The binder, a nanobody, covered a largely nonpolar patch on a TlpA family protein disulfide reductase from Xanthobacter. An alanine-rich helix near the target's C-terminus formed the middle of this surface, flanked by a loop from nearer the N-terminus that mixed hydrophobic and charged side chains. Nothing was measured in a lab: structures and outcomes alike came from computed predictions of the interface.

Target sequence: MRKRLPGQERPRAAPLGLALALLLATSPLTAAEEEQAPPGRLAIVEGRPTSPALSLDALDGGRVTLAPDDAPTIVHFFATWCVPCRTELPALAGFARRSGVRVLLVDVAEPADRVRRFFAEGTAGPAPGPVLMDQNRAAARAWGASLLPASFVVMSGRILLAREGEVDWADPETLAVITAAAVASARTQPRDFQGEQTR

Starting nanobody: EVQLVESGGGLVQPGGSLRLSCTTSTSISSFIIVGWYRQAPGKQRELVASILSDGSRDYADSMKGRFTISRDNARNTVFLEMNNLTTEDTAVYYCNAIRSVGPLAGEEYWGQGTQVTVSS

Folding the sequences together gives this model.
């Protein structure tokens, strides 16, 4: 039985009564090492800090720079050897198509040929956006992406939301949270309250 | 038609407490975020606290530890508990709610505001 940890779900129960469970009494269990938690939620980043710079060579040529933008961008750190990263990519691609949110993928410390072959194999589906090459890990360090996968939602040069670990991109709440953060971030002045309850 | 109605403002001594309420005319669960902003005289409106549809809460740094946002879905109400108030907390407090109208698009609603005055 796992204890509750930050970001952890309650595990499967097994009734462990000596009288009945002298043997292998279980509830649904098991069986295993600790079960991995399901994909989780983006969390609000307190203070909305200025994002680190991001300017990297793209897998398909050219250089891509993250510039301040009035629309949210997902900066997503991954590696092709990272099993949860590979599992997540199709869902992230589906999210990008449904929402129109821009995605920049950042591949951590891999040769371009390996990454190109990974996508050519097709098992993770098409990349949800440009694939940027962080071959020396400098971007991963600057962004604090110490565990993979890691996702950051950036708008107007600030980090609004982040998560280390898989995000549940198929959950409608994920887009709802990104929408809420983006709309709130765009405001600079209150509206006149008289007669301004509609849009 | 969506309406947000604030209540609970008033005059309070420094170190005192207040609880603000914001009642929505439609189901509060239909909003992706509900929260509180404040505007002191001559200042820009600023975020105080918000609660997202998934229950996560956000606080401005200066309010953390003193203010608590909570939600009662059955009453369509969001609360702001404000403790250890100082004169710097004197402002009009506004309820704000956002409803999704599509990907990355929200419709924003404001209440009329409630005055909080902290003075000896």
């Amino acid at each position: 039985m796992r204890k509750r940890l930050p970001g952890q779900e309650r595990p499967r129960a097994a009734p462990l009564g000596l009288a009945l469970a002298l043997l292998l009494a279980t509830s649904p269990l098991t069986a295993a090492e600790e079960e991995q938690a399901p994909p989780g939620r983006l969390a609000i980043v307190e203070g909305r800090p200025t994002s680190p710079a991001l300017s990297l060579d793209a897998l398909d040529g050219g250089r891509v720079t993250l510039a301040p933008d009035d629309a949210p961008t997902i900066v997503h750190f991954f590696a092709t050897w990272c099993v949860p990263c590979r599992t997540e990519l199709p869902a992230l691609a589906g999210f990008a198509r449904r929402s129109g949110v821009r995605v920049l993928l950042v591949d951590v410390a891999e040769p371009a040929d390996r990454v190109r072959r990974f996508f050519a194999e097709g098992t993770a589906g098409p990349a949800p956006g440009p694939v940027l090459m962080d071959q020396n890990r400098a971007a991963a360090r600057a962004w604090g992406a110490s565990l993979l996968p890691a996702s950051f939602v950036v708008m107007s040069g600030r980090i609004l939301l982040a998560r280390e670990g898989e995000v549940d991109w198929a959950d409608p709440e994920t887009l709802a949270v990104i929408t809420a953060a983006a709309v709130a971030s765009a405001r600079t002045q209150p509206r006149d309250f008289q007669g301004e309850q509609t849009r | 038609e969506v309406q947000l109605v604030e209540s609970g403002g008033g005059l309070v001594q420094p170190g005192g407490s207040l609880r603000l309420s914001c009642t929505t005319s439609t189901s509060i669960s239909s909003f992706i975020i509900v929260g509180w902003y404040r505007q002191a005289p001559g200042k820009q409106r600023e975020l105080v606290a918000s609660i997202l549809s998934d229950g996560s809460r956000d606080y401005a740094d200066s309010m953390k530890g003193r203010f608590t946002i909570s939600r009662d879905n059955a009453r369509n109400t969001v609360f702001l508990e404000m403790n250890n108030l100082t004169t710097e907390d004197t402002a009009v407090y506004y309820c704000n709610a956002i409803r999704s109208v599509g990907p990355l698009a929200g419709e924003e609603y404001w209440g009329q505001g409630t005055q909080v005055t902290v003075s000896s």

Numbering runs sequentially along each chain and follows no antibody scheme. At the start, CDR1 lay against the target helix at T179 and A180, CDR2 bridged target I44 and V177, and CDR3 stretched from target P72 to R187.

## Round 1: positions 57 and 58

R57->L + D58->G altered two CDR2 residues beside target I44, which R57 grazed and D58 rested against. The pair scored far below the starting design, which remained the reference, the best design so far. No reliable pose emerged, so contacts could not explain the loss, though glycine may have loosened the strand.

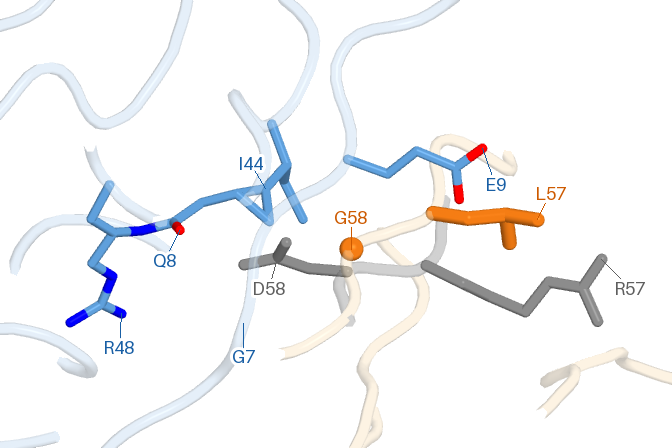
R57->L + D58->G with target I44 and R48; old side chains are gray, new ones orange and target residues blue. Dashes in these pictures mark polar contacts in a single prediction; only those that persist from model to model count as bonds in the text.

## Round 2: positions 103 and 106

In CDR3, P103->M + G106->W replaced a proline lying against target S99 and L175 and a glycine that just reached target V183. This was computed to be strongly unfavorable, and the binder could not be placed with confidence. Proline and glycine both shape loops, so either replacement could have distorted CDR3.

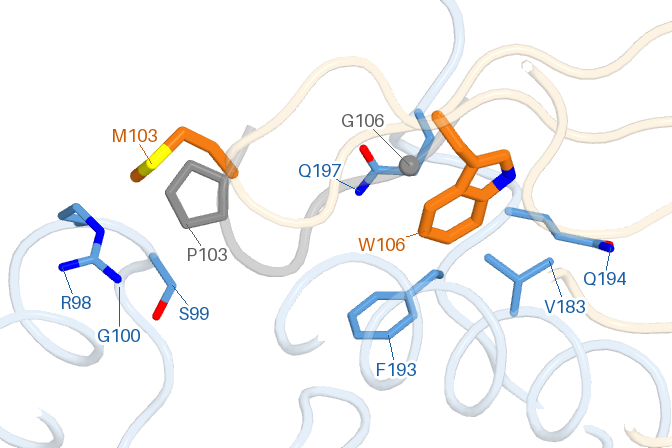
P103->M + G106->W, shown with target S99, V183 and F193.

## Round 3: positions 57 and 100

R57->K + S100->V exchanged the arginine that brushed target I44 and a CDR3 serine with no consistent partner. The variant scored above the reference and replaced it.

K57 made no lasting contact, but V100 settled on target A176, T179 and A180. As the pose shifted, binder I32 traded target T179 for V177, binder I98 reached A180, and binder N96 hydrogen-bonded to R187. Valine plausibly suited this nonpolar helix face better than serine, although the round did not separate the two changes.

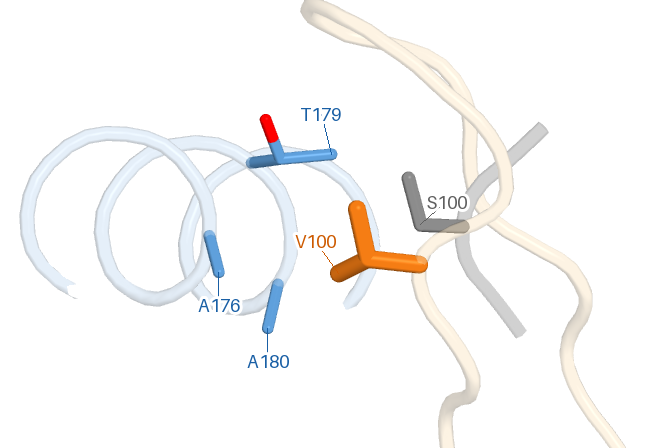
S100->V beside target A176, T179 and A180.

## Round 4: position 54

D54->Y put an aromatic ring in place of a CDR2 aspartate that by now only skimmed target R41. It scored far above the reference and was carried forward.

Y54 lay against target A37, P38, R41, L42, E173 and V177 and hydrogen-bonded to the L42 backbone. In the adjusted pose, binder S56 also bonded to the backbone of target I44. The ring probably filled the space between the target's loop and helix, which aspartate was too small to span.

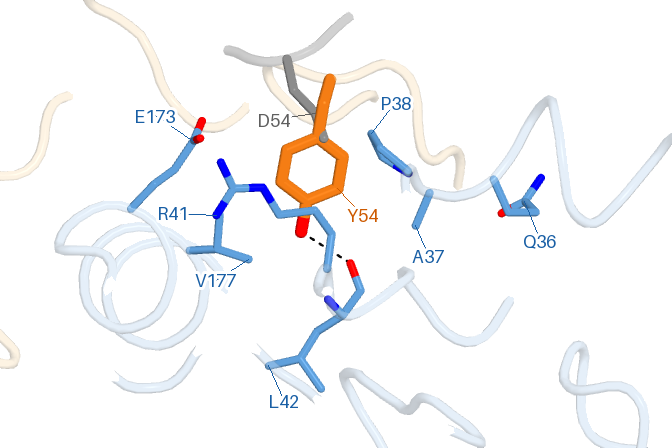
D54->Y among target A37, P38, R41, L42, E173 and V177.

## Round 5: position 56

Next came S56->Q, at a CDR2 serine that touched target A43 and held that bond to I44. The change was computed to be favorable, and this design became the reference.

Q56 kept both interactions and added packing against target A37 and I44. Its longer side chain seemingly covered more of the loop, outweighing the loss of binder I33's contact with target A181 and binder D58's hydrogen bond to target G47.

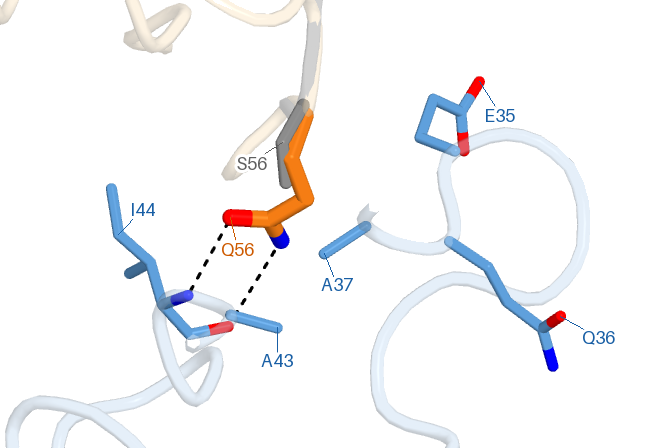
S56->Q with target A37, A43 and I44, the old binder laid onto the new pose.

## Round 6: positions 52 and 57

L52->F + K57->R involved a CDR2 leucine spanning target I44 and V177 and a lysine that now leaned on target E35. Together they scored far below the reference.

R57 formed a salt bridge with E35, but F52 retained only I44. Binder Y54 also lost target E173, and binder Q56 lost A37. The bulkier phenylalanine may have pushed CDR2 out of its seat, though this pair alone could not assign the blame.

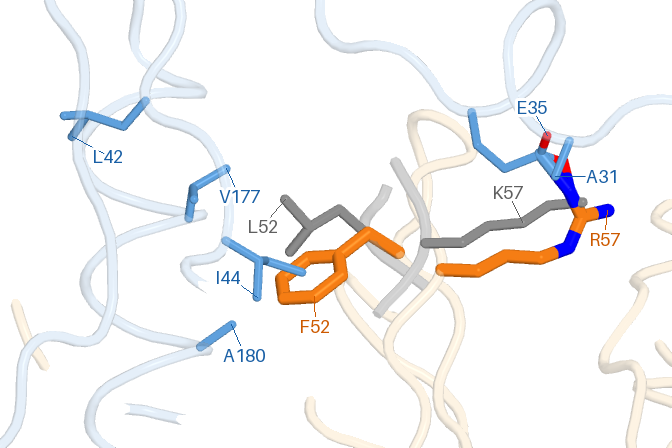
L52->F + K57->R with target E35, I44 and V177.

## Round 7: positions 104 and 109

The changes were L104->A + Y109->R in CDR3. L104 had nestled against target P72 and V101 and made a backbone hydrogen bond with T179, while Y109 had no regular contact. The result was unfavorable in the computation.

A104 merely brushed T179, and R109 scarcely reached target R199. Binder V100 and P103 lost target A180 and L175, respectively. Removing leucine's hydrophobic bulk was a likely cause, but the added charge could have contributed.

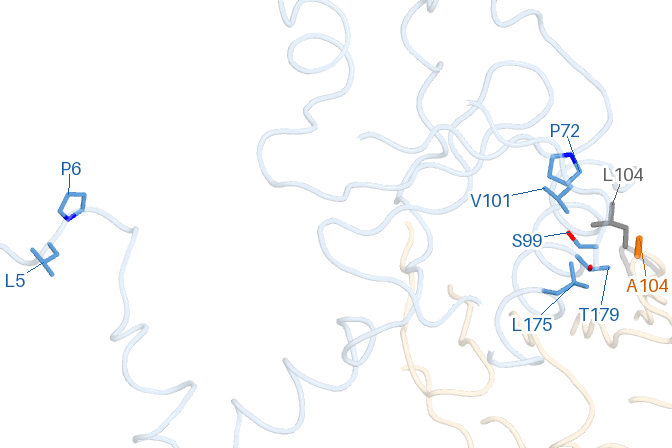
L104->A with target P72, V101, L175 and T179.

## Round 8: position 98

I98->P replaced a CDR3 isoleucine seated on target A180, V183 and A184. The design scored far below the reference and gave no trustworthy pose. Proline presumably gave up the isoleucine's reach across the helix, and it may also have strained the base of CDR3.

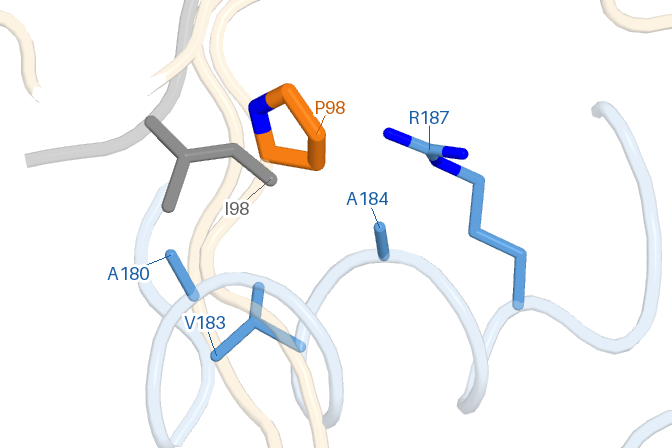
I98->P with target A180, V183 and A184, the variant laid onto the earlier design's pose.

## Round 9: position 54

Y54->D restored the original aspartate where tyrosine contacted target P38, R41, E173 and V177 and bonded to the L42 backbone. The reversal was computed to be unfavorable.

D54 formed a salt bridge with R41 but touched none of the other partners, and binder Q56 slipped off target A37. A charge pair apparently could not make up for the ring's broad packing.

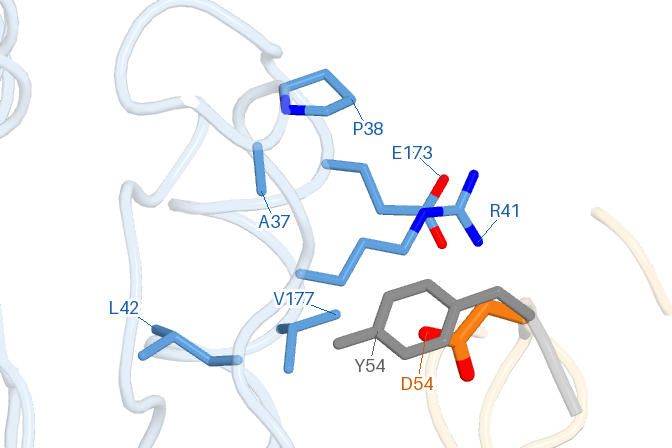
Y54->D with target P38, R41, L42, E173 and V177.

## Round 10: position 54 again

Y54->R put a long, positive side chain in place of the same tyrosine between loop and helix. It scored below the reference, so tyrosine stayed.

R54 preserved the bond to target L42 and touched R41 and E173, but it missed P38 and V177 and brought like charge close to R41. Binder L52 also lost V177, and binder S53 lost its bond to E173. With either charge faring worse, the site seemed to favor a neutral ring.

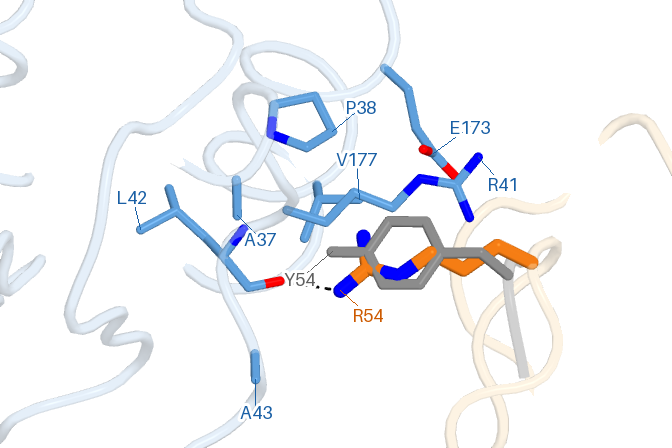
Y54->R with target R41, L42, E173 and V177.

## Round 11: position 57

K57->R was now made alone, at the lysine resting on target E35. It scored about level with the reference, and lysine was retained.

R57 lay against target E34 and formed a hydrogen bond between their backbones. Either basic residue evidently suited this acidic stretch. That pointed to L52->F as the main liability in round 6 and, less directly, to S100->V as the gain in round 3.

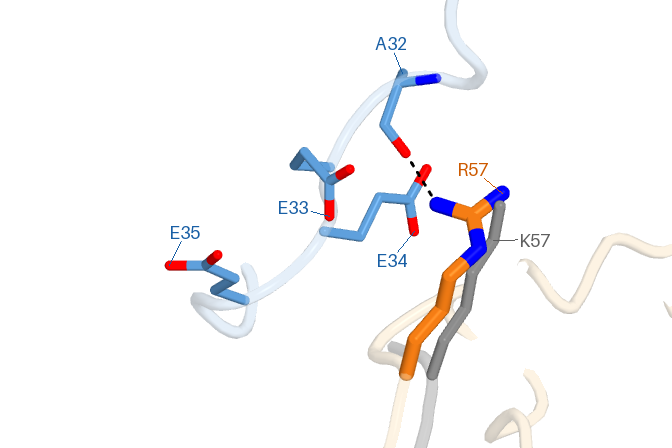
K57->R alongside target E33, E34 and E35.

## Round 12: position 104

L104->Y enlarged the CDR3 residue that sat against target P72 and V101. The computed effect was unfavorable.

Y104 touched target S99 and V101 and hydrogen-bonded to their backbones, but it gave up P72 and the bond with T179. Binder P103 again lost target L175. Taken with the alanine variant, this suggested a site fitted to a medium-sized aliphatic side chain.

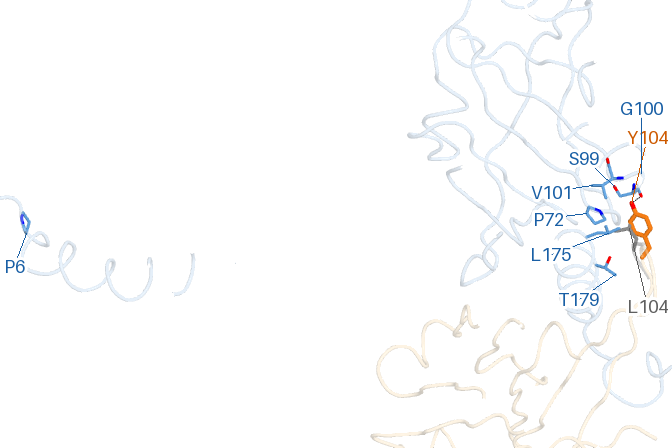
L104->Y with target P72, S99, V101 and T179.

## Round 13: position 105

A105->S added a hydroxyl to a CDR3 alanine at the fringe of target T179. The score was essentially unchanged, and the change was not kept. Serine made the same glancing contact, so this position probably contributed little.

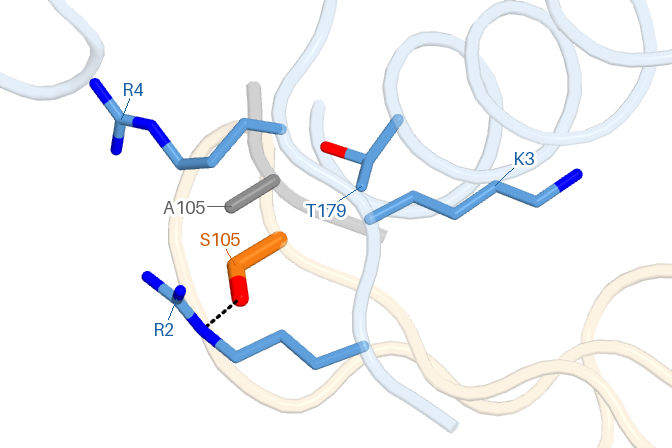
A105->S with target R2, K3, R4 and T179.

## Round 14: positions 32 and 56

I32->V + Q56->D shortened two side chains. I32 in CDR1 had covered target A176, V177 and A180, while Q56 lay along target A37, A43 and I44. The combination scored below the reference.

V32 kept the same partners. D56 held the backbone bond to I44 but lost A37, and binder Y54 and K57 lost target P38 and E35. The contacts hinted that aspartate was too short, although a cost from valine could not be excluded.

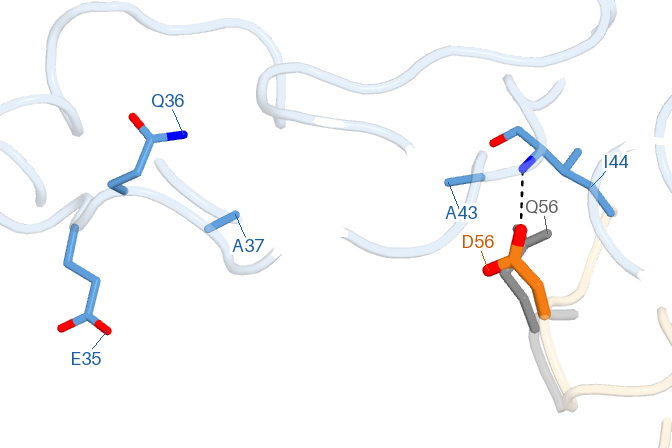
Q56->D with target E35, A37, A43 and I44.

## Round 15: position 98

I98->T kept a branched side chain over target A180, V183 and A184 but made it smaller and polar. This was computed to be strongly unfavorable.

T98 still met A180 and V183 but no longer reached A184. That modest difference hardly explained so large a drop, and burying a hydroxyl against nonpolar residues may have added to the cost.

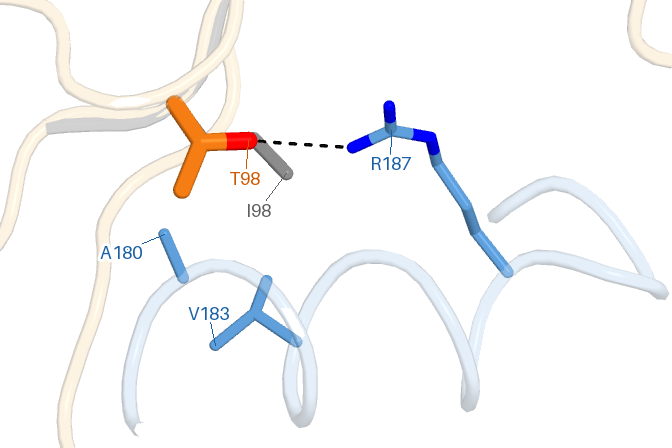
I98->T with target A180, V183 and R187, the old binder laid onto the new pose.

## Round 16: position 107

E107->Q removed the charge from a CDR3 residue with no persistent target contact. It scored about the same as the reference and was not adopted. Q107 found no steady partner either, consistent with a position outside the interface.

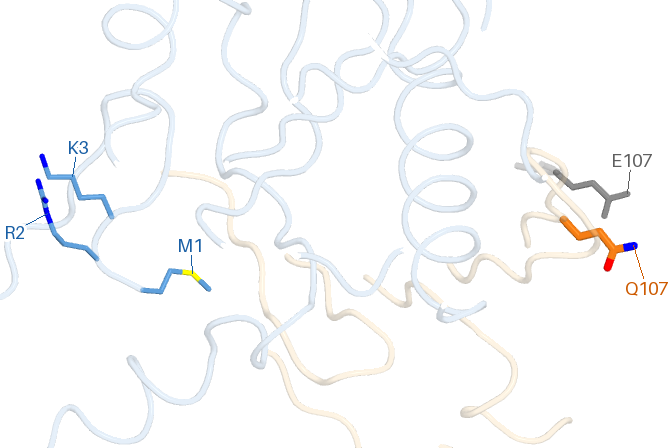
E107->Q with target M1, R2 and K3.

## The best design and what the target wants

The best design was the reference from round 5, carrying D54->Y + S56->Q + R57->K + S100->V. It scored far above the start, with a confidently predicted interface.

Final sequence: EVQLVESGGGLVQPGGSLRLSCTTSTSISSFIIVGWYRQAPGKQRELVASILSYGQKDYADSMKGRFTISRDNARNTVFLEMNNLTTEDTAVYYCNAIRVVGPLAGEEYWGQGTQVTVSS

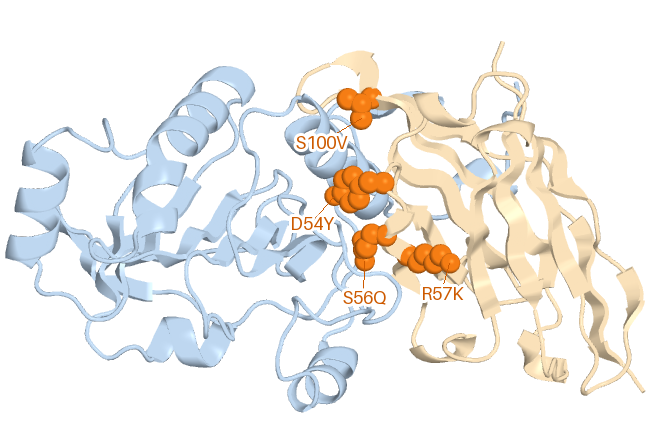
The final complex, with the target pale blue, the binder pale orange and side chains that differ from the start as orange spheres.

The predictions favored aliphatic side chains along the target helix from A176 to A184, supplied by binder I32, I33, V100 and especially I98, with binder L104 reaching target P72 and V101. In CDR2 they favored leucine at 52 between target I44 and V177, tyrosine at 54 joining loop to helix, and glutamine at 56 along the loop. The latter two combined packing with hydrogen bonds to the target backbone. Binder positions 57, 105 and 107 tolerated conservative changes.

The predictions argued against proline or a small polar residue at binder position 98, either charge at 54, and tyrosine at 104. Less certainly, since the changes came in pairs, they disfavored extra bulk at 52, aspartate at 56, alanine at 104, and replacing D58, P103 or G106. Throughout, a new salt bridge or hydrogen bond did not compensate when nonpolar packing was lost.